Researcher: The target is a YlxR domain-containing protein from Eubacteriales, possibly just one domain of it. The site spans helices, strands and loops rich in arginine and lysine, and the binder is a nanobody.

Target: MRSCIGCGAKKPKKELIRIVREPDGSIHPDASGRSNGRGAYLCRDIACLQRCRKTNGLNRAFREQVTSSVYAALEKEFTELNDGPCESD

Starting nanobody: QVQLVESGGGLVQAGGSLRLSCAASGSISSLNGIGWYRQAPGKQRELVAVIDYRGKPAYADSVEGRSTISSDNAKNTVYLQLSSLKPEDTAVYYCNAEEMPPDPNGDYEHYWGQGTQVTVSS

Structure prediction before any mutation:
């Protein structure tokens, strides 16, 4: 169980997307859950990413400025993840 | 570990004001932020306000202009002042603390209080 940094809901990690900040400074979704670095979790719902952006959630989690281009890239990846295999919802 | 104790909830008339308090104790030096979420019956929990480790506040659109989050570092207490309360503000309000764990492979963590009920009557 982890909390979504956008809405605060507690969900199994399977229902969440881990966002990792790797030591090289890259910030991206971590589909494997095995990438080195600090992670924060978001619901698979793009609305939670937008809430997170509004309240600077990743900026707080990683203690750094997360740019608009990083958030835009994450939004694109969220859209692609929602088009993935249809599993148990 | 971080412990959070909420207080200040209750019944208030529409248009009124209320101040919620959250006292934090334990390993608080590693906290990235302390804030408030709320959850009305049958609705998804939502962020209300948060104050980060630098003392910078952020507010949800639903309460912007009607709320003020502040901290008293001497008491390790965070306050949420709600004003111009409306019946739709009725919810359980939860204090939340956000921690960056010391383990460099550790994930961002949340600590939650027990919640305090706020009820706004017309």
């Amino acid at each position: 169980m982890r909390s979504c940094i956008g809405c605060g809901a507690k969900k199994p990690k399977k229902e969440l997307i881990r966002i990792v900040r790797e030591p090289d400074g890259s910030i991206h979704p971590d589909a494997s859950g095995r990438s080195n670095g600090r992670g924060a979790y978001l619901c698979r719902d793009i609305a939670c990413l937008q809430r997170c952006r509004k309240t600077n959630g990743l900026n707080r989690a990683f203690r750094e400025q997360v740019t608009s281009s990083v958030y835009a890239a994450l939004e694109k990846e969220f859209t692609e993840l929602n088009d993935g295999p249809c599993e148990s919802d | 570990q971080v412990q959070l104790v909420e207080s200040g909830g209750g019944l208030v008339q529409a248009g009124g004001s209320l101040r919620l308090s959250c006292a934090a104790s334990g390993s608080i030096s590693s906290l990235n932020g302390i804030g408030w979420y709320r959850q009305a019956p049958g609705k998804q929990r939502e962020l209300v306000a948060v104050i980060d480790y630098r003392g910078k506040p952020a507010y949800a659109d639903s309460v912007e202009g009607r709320s003020t989050i502040s901290s008293d570092n001497a008491k390790n207490t965070v306050y949420l002042q709600l004003s111009s309360l409306k019946p739709e503000d009725t919810a359980v309000y939860y204090c939340n603390a956000e921690e960056m764990p010391p383990d460099p492979n550790g994930d961002y963590e949340h600590y939650w209080g027990q919640g305090t009920q706020v009820t706004v009557s017309s």

Modeller: Numbering is sequential along each chain, with no antibody scheme. All structures and effects here are computed predictions about the interface, not measurements.

Researcher: In the nanobody's CDR3, G106 grazes target R38 and G39, while D107 salt-bridges target R18, packs against G39 and Y41, and hydrogen-bonds Y41. What is your estimate for G106D/D107E?

Modeller: Binding is preserved, by this estimate. E107 keeps the R18 and Y41 links, suggesting either acid fits, and reaches target R2. D106 only brushes R38, and binder Y108 loses its backbone bond to G39. The baseline, our best design so far, stays.

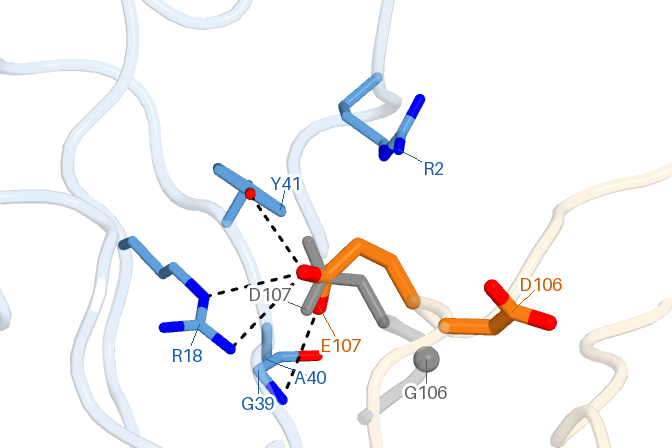
G106D/D107E near target R2, R18 and Y41, with old side chains gray, new ones orange and target residues blue. Here and below, any dashes link polar atoms that lie close in one sampled model; a bond that most other predictions lack is treated as absent in the text.

Researcher: D52 in CDR2 lies against target R60. Might D52E be expected to bind more poorly?

Modeller: Yes, poorer binding is expected, and no reliable pose emerges. The charge is unchanged, so the extra length may be the difficulty.

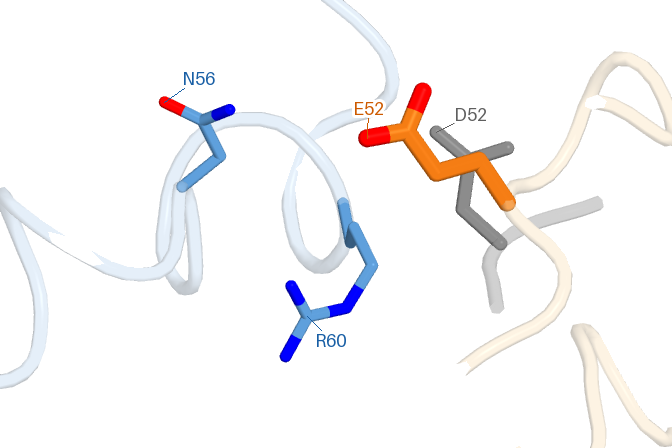
D52E beside target N56 and R60.

Researcher: A58 in CDR2 touches target T55. Y108 in CDR3 contacts target I5, A40 and A61 and pairs backbones with G39. What would you expect from A58T/Y108L?

Modeller: Probably stronger binding, making this the baseline. T58 still touches T55, and L108 keeps G39 and A61. Binder Q44 gains target C7 and R51, and binder E98 packs against R60, though binder E64 loses its salt bridge to target K54. This step alone cannot separate the mutations.

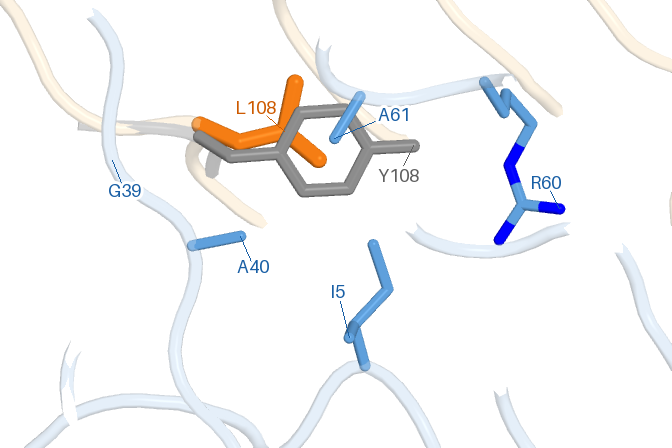
Y108L among target I5, G39, A40 and A61.

Researcher: Does reversing just L108Y, at those G39 and A61 contacts, weaken or strengthen the association?

Modeller: It weakens it, as modelled, so leucine stays. Tyrosine regains I5 and A40, but binder P104 and N105 lose contacts with target R38 and N36, and E98 packs less well. The larger ring may displace the loop.

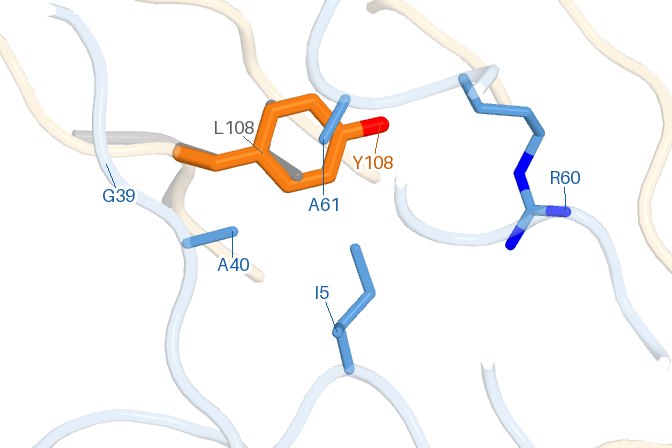
L108Y among target I5, G39, A40 and A61.

Researcher: The backbone of P101 in CDR3 hydrogen-bonds target R38. Does P101I strengthen, weaken or preserve binding?

Modeller: It weakens it, by this estimate. I101 finds no lasting contact, and binder D103 and P104 also lose their bonds to R38. Proline probably shapes this stretch.

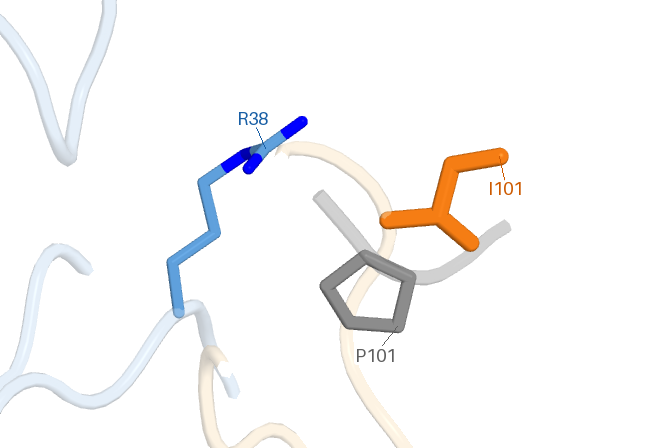
P101I near target R38.

Researcher: In CDR3, G106 now bonds to target R38 through its backbone, and H110 rests on target S3. Might G106P/H110G bind more poorly?

Modeller: Yes, much poorer binding is expected, with no trustworthy pose. Proline restricts the backbone and glycine removes the side chain facing S3; either could be responsible.

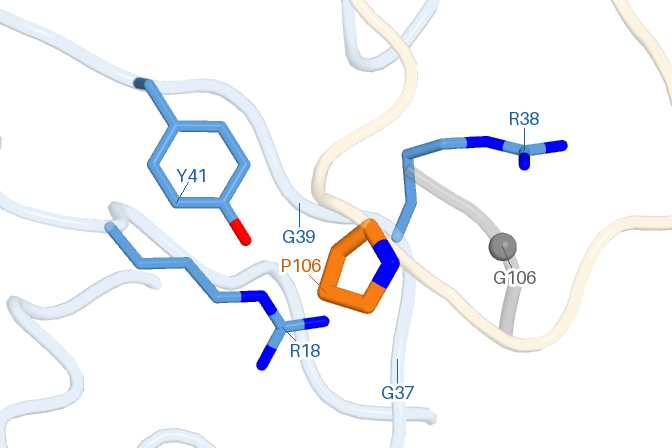
G106P laid onto the earlier design's pose, near target G37, R38 and G39.

Researcher: N32 in CDR1 hydrogen-bonds target R63 and the R60 backbone, while L108 meets G39 and A61. What would N32Y/L108Y do?

Modeller: Probably weaken binding greatly, and the pose becomes uncertain. L108Y alone costs less, so tyrosine at 32 likely adds to the damage, perhaps by crowding.

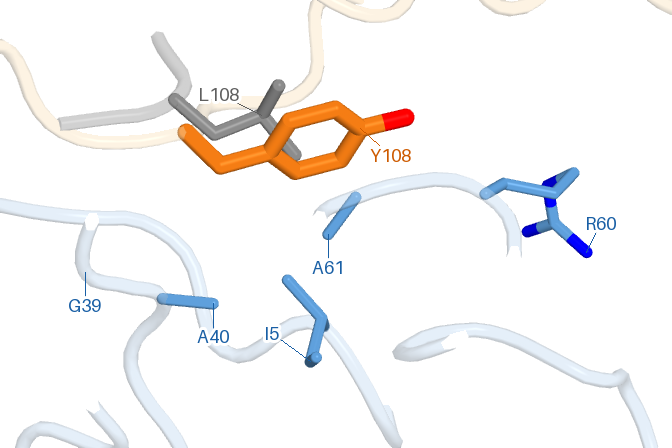
L108Y beside target I5, G39, R60 and A61.

Researcher: Y53 in CDR2 leans on target R63, and D107 holds R18, G39 and Y41. Which way does Y53L/D107P move the association?

Modeller: It weakens it sharply in the prediction, leaving no dependable pose. An aromatic face suited to arginine and an acid suited to R18 disappear together, so I cannot divide the blame.

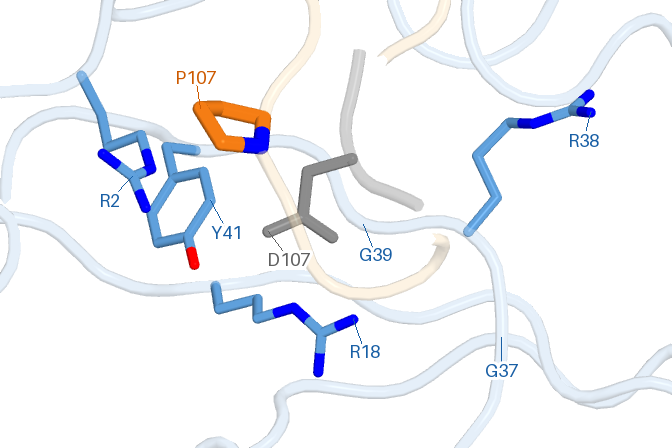
D107P near target R18, G39 and Y41.

Researcher: What is your estimate for Y53K/P101D, again at the contacts with target R63 and R38?

Modeller: Much weaker binding, by this estimate, without a convincing pose. Lysine may repel R63, and losing proline may unsettle CDR3.

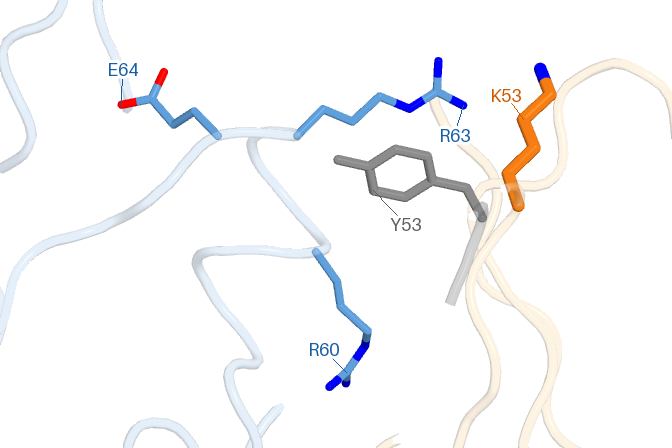
Y53K near target R60, R63 and E64.

Researcher: N32 bonds to target R60 and R63, and H110 touches S3. Might N32S/H110R bind more poorly?

Modeller: No, binding should be similar, and the baseline stands. S32 keeps the R60 backbone bond but drops R63. R110 retains S3, adds target I5 and hydrogen-bonds the C4 backbone. Gains and losses may cancel.

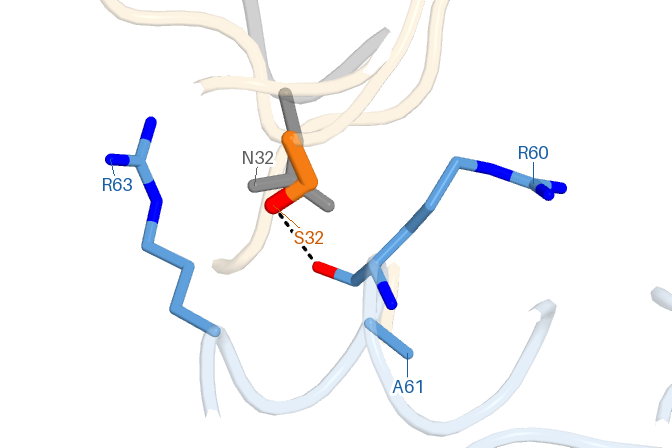
N32S beside target R60, A61 and R63.

Researcher: V50 in CDR2 sits against target R60. What would you expect V50T to do?

Modeller: Probably weaken binding severely; no credible pose remains. Threonine is about valine's size, so a hydroxyl replacing a methyl may spoil nonpolar packing close to the backbone.

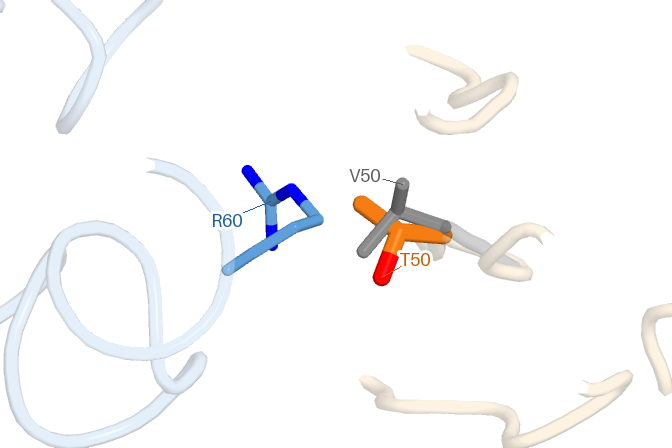
V50T laid onto the earlier design's pose, beside target R60.

Researcher: Does Y53W, at the contact with target R63, weaken or strengthen the association?

Modeller: Neither, as modelled, so tyrosine stays. W53 lies against both R60 and R63, suggesting that either aromatic ring suits these arginines.

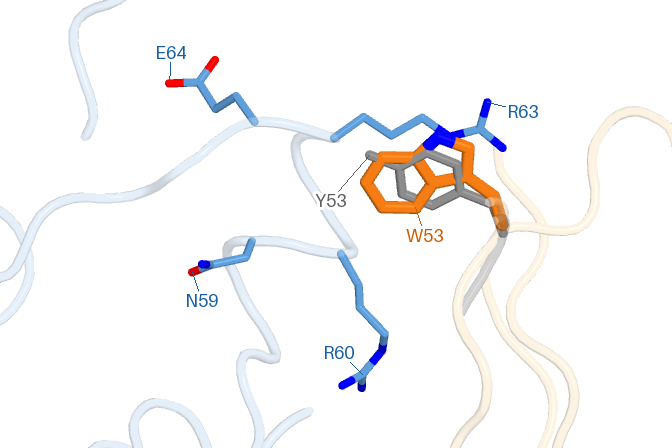
Y53W with target N59, R60, R63 and E64.

Researcher: And your estimate for Y53L/P101T, where the old residues meet target R63 and R38?

Modeller: Far weaker binding, by this estimate, with the pose unresolved. That fits preferences for an aromatic at 53 and proline at 101, although leucine never appears there as a lone mutation.

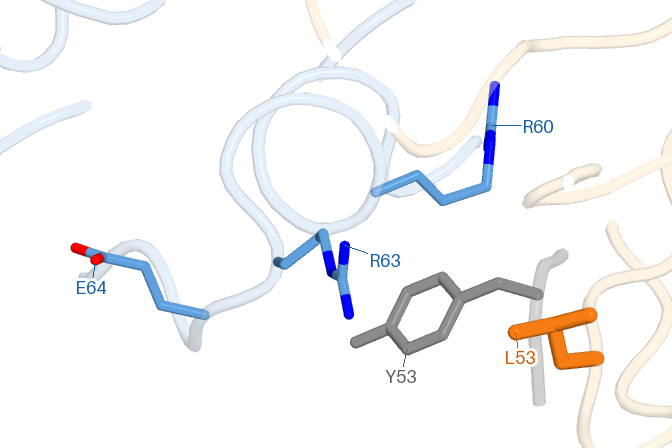
Y53L near target R60, R63 and E64.

Researcher: In the nanobody's CDR2, V50 touches target R60, while R54 has no persistent partner. Might V50Y/R54N bind more poorly?

Modeller: No, it should bind better, and it becomes the baseline. Y50 packs against R60, N54 stays free, and binder L108 and E109 pick up target R2. The ring may offer R60 a broader surface, or removing a positive charge may ease repulsion; neither mutation is isolated.

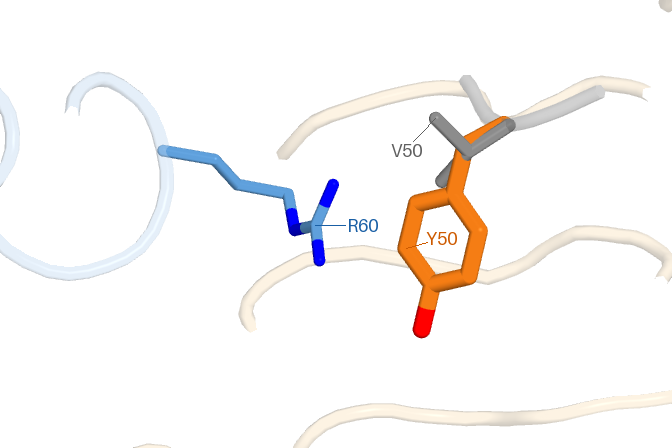
V50Y beside target R60.

Researcher: N105 in CDR3 touches target N36 and hydrogen-bonds the G37 backbone, while D107 engages R18, G39 and Y41. What would N105L/D107L do?

Modeller: Probably weaken binding drastically, with no reliable pose. Leucine side chains can supply neither the hydrogen bonds nor the salt bridge, which likely explains it.

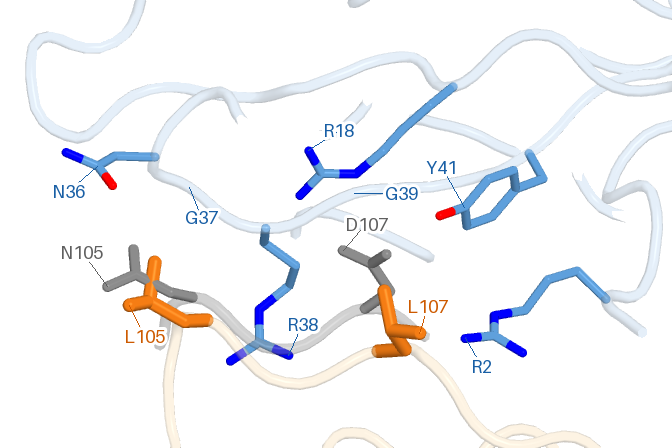
N105L/D107L near target R18, N36, G37 and Y41.

Researcher: P104 in CDR3 shares a backbone hydrogen bond with target R38. Does P104G weaken or strengthen the association?

Modeller: It strengthens it in the prediction and is carried forward. G104 merely skims G37 and R38, so local contacts do not explain the gain. Binder S30 and L31 gain backbone bonds to target R63, and N32 trades its R63 bond for the A61 backbone. Flexibility may let the nanobody settle differently.

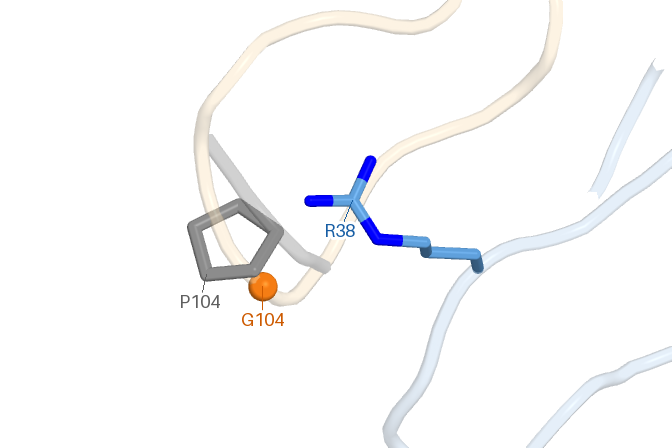
P104G near target R38.

Researcher: Which design comes out best overall?

Modeller: The one carrying V50Y/R54N/A58T/P104G/Y108L, predicted to bind far better than the start, with a confidently modelled interface.

Final nanobody: QVQLVESGGGLVQAGGSLRLSCAASGSISSLNGIGWYRQAPGKQRELVAYIDYNGKPTYADSVEGRSTISSDNAKNTVYLQLSSLKPEDTAVYYCNAEEMPPDGNGDLEHYWGQGTQVTVSS

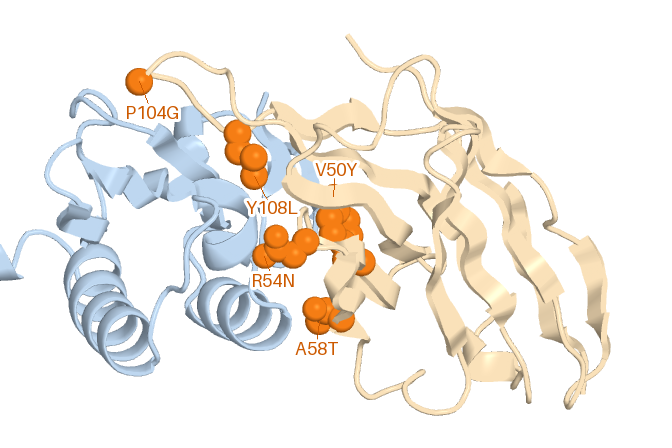
The final complex, target pale blue and binder pale orange, with side chains that differ from the start as orange spheres.

Researcher: So what does this target want from a binder?

Modeller: The predictions favor surrounding target R60 and R63 with a small polar residue at 32, a short acid at 52, an aromatic at 53 and tyrosine at 50, the last supported only alongside N54. Binder E98 salt-bridges R60 in the final model.

In CDR3, they favor an acid at 107 for target R18 and Y41, leucine over tyrosine at 108 against A61, proline at 101 and glycine at 104, with N105 and G106 bonding to the target backbone. Framework residues Y37, L47, D61 and W112 also make contact but are never varied.

They argue against threonine at 50, glutamate at 52 and replacing P101. Less certainly, since these mutations come in pairs, avoid bulk at 32, leucine or lysine at 53, proline at 106 or 107, glycine at 110, and leucine at 105 and 107.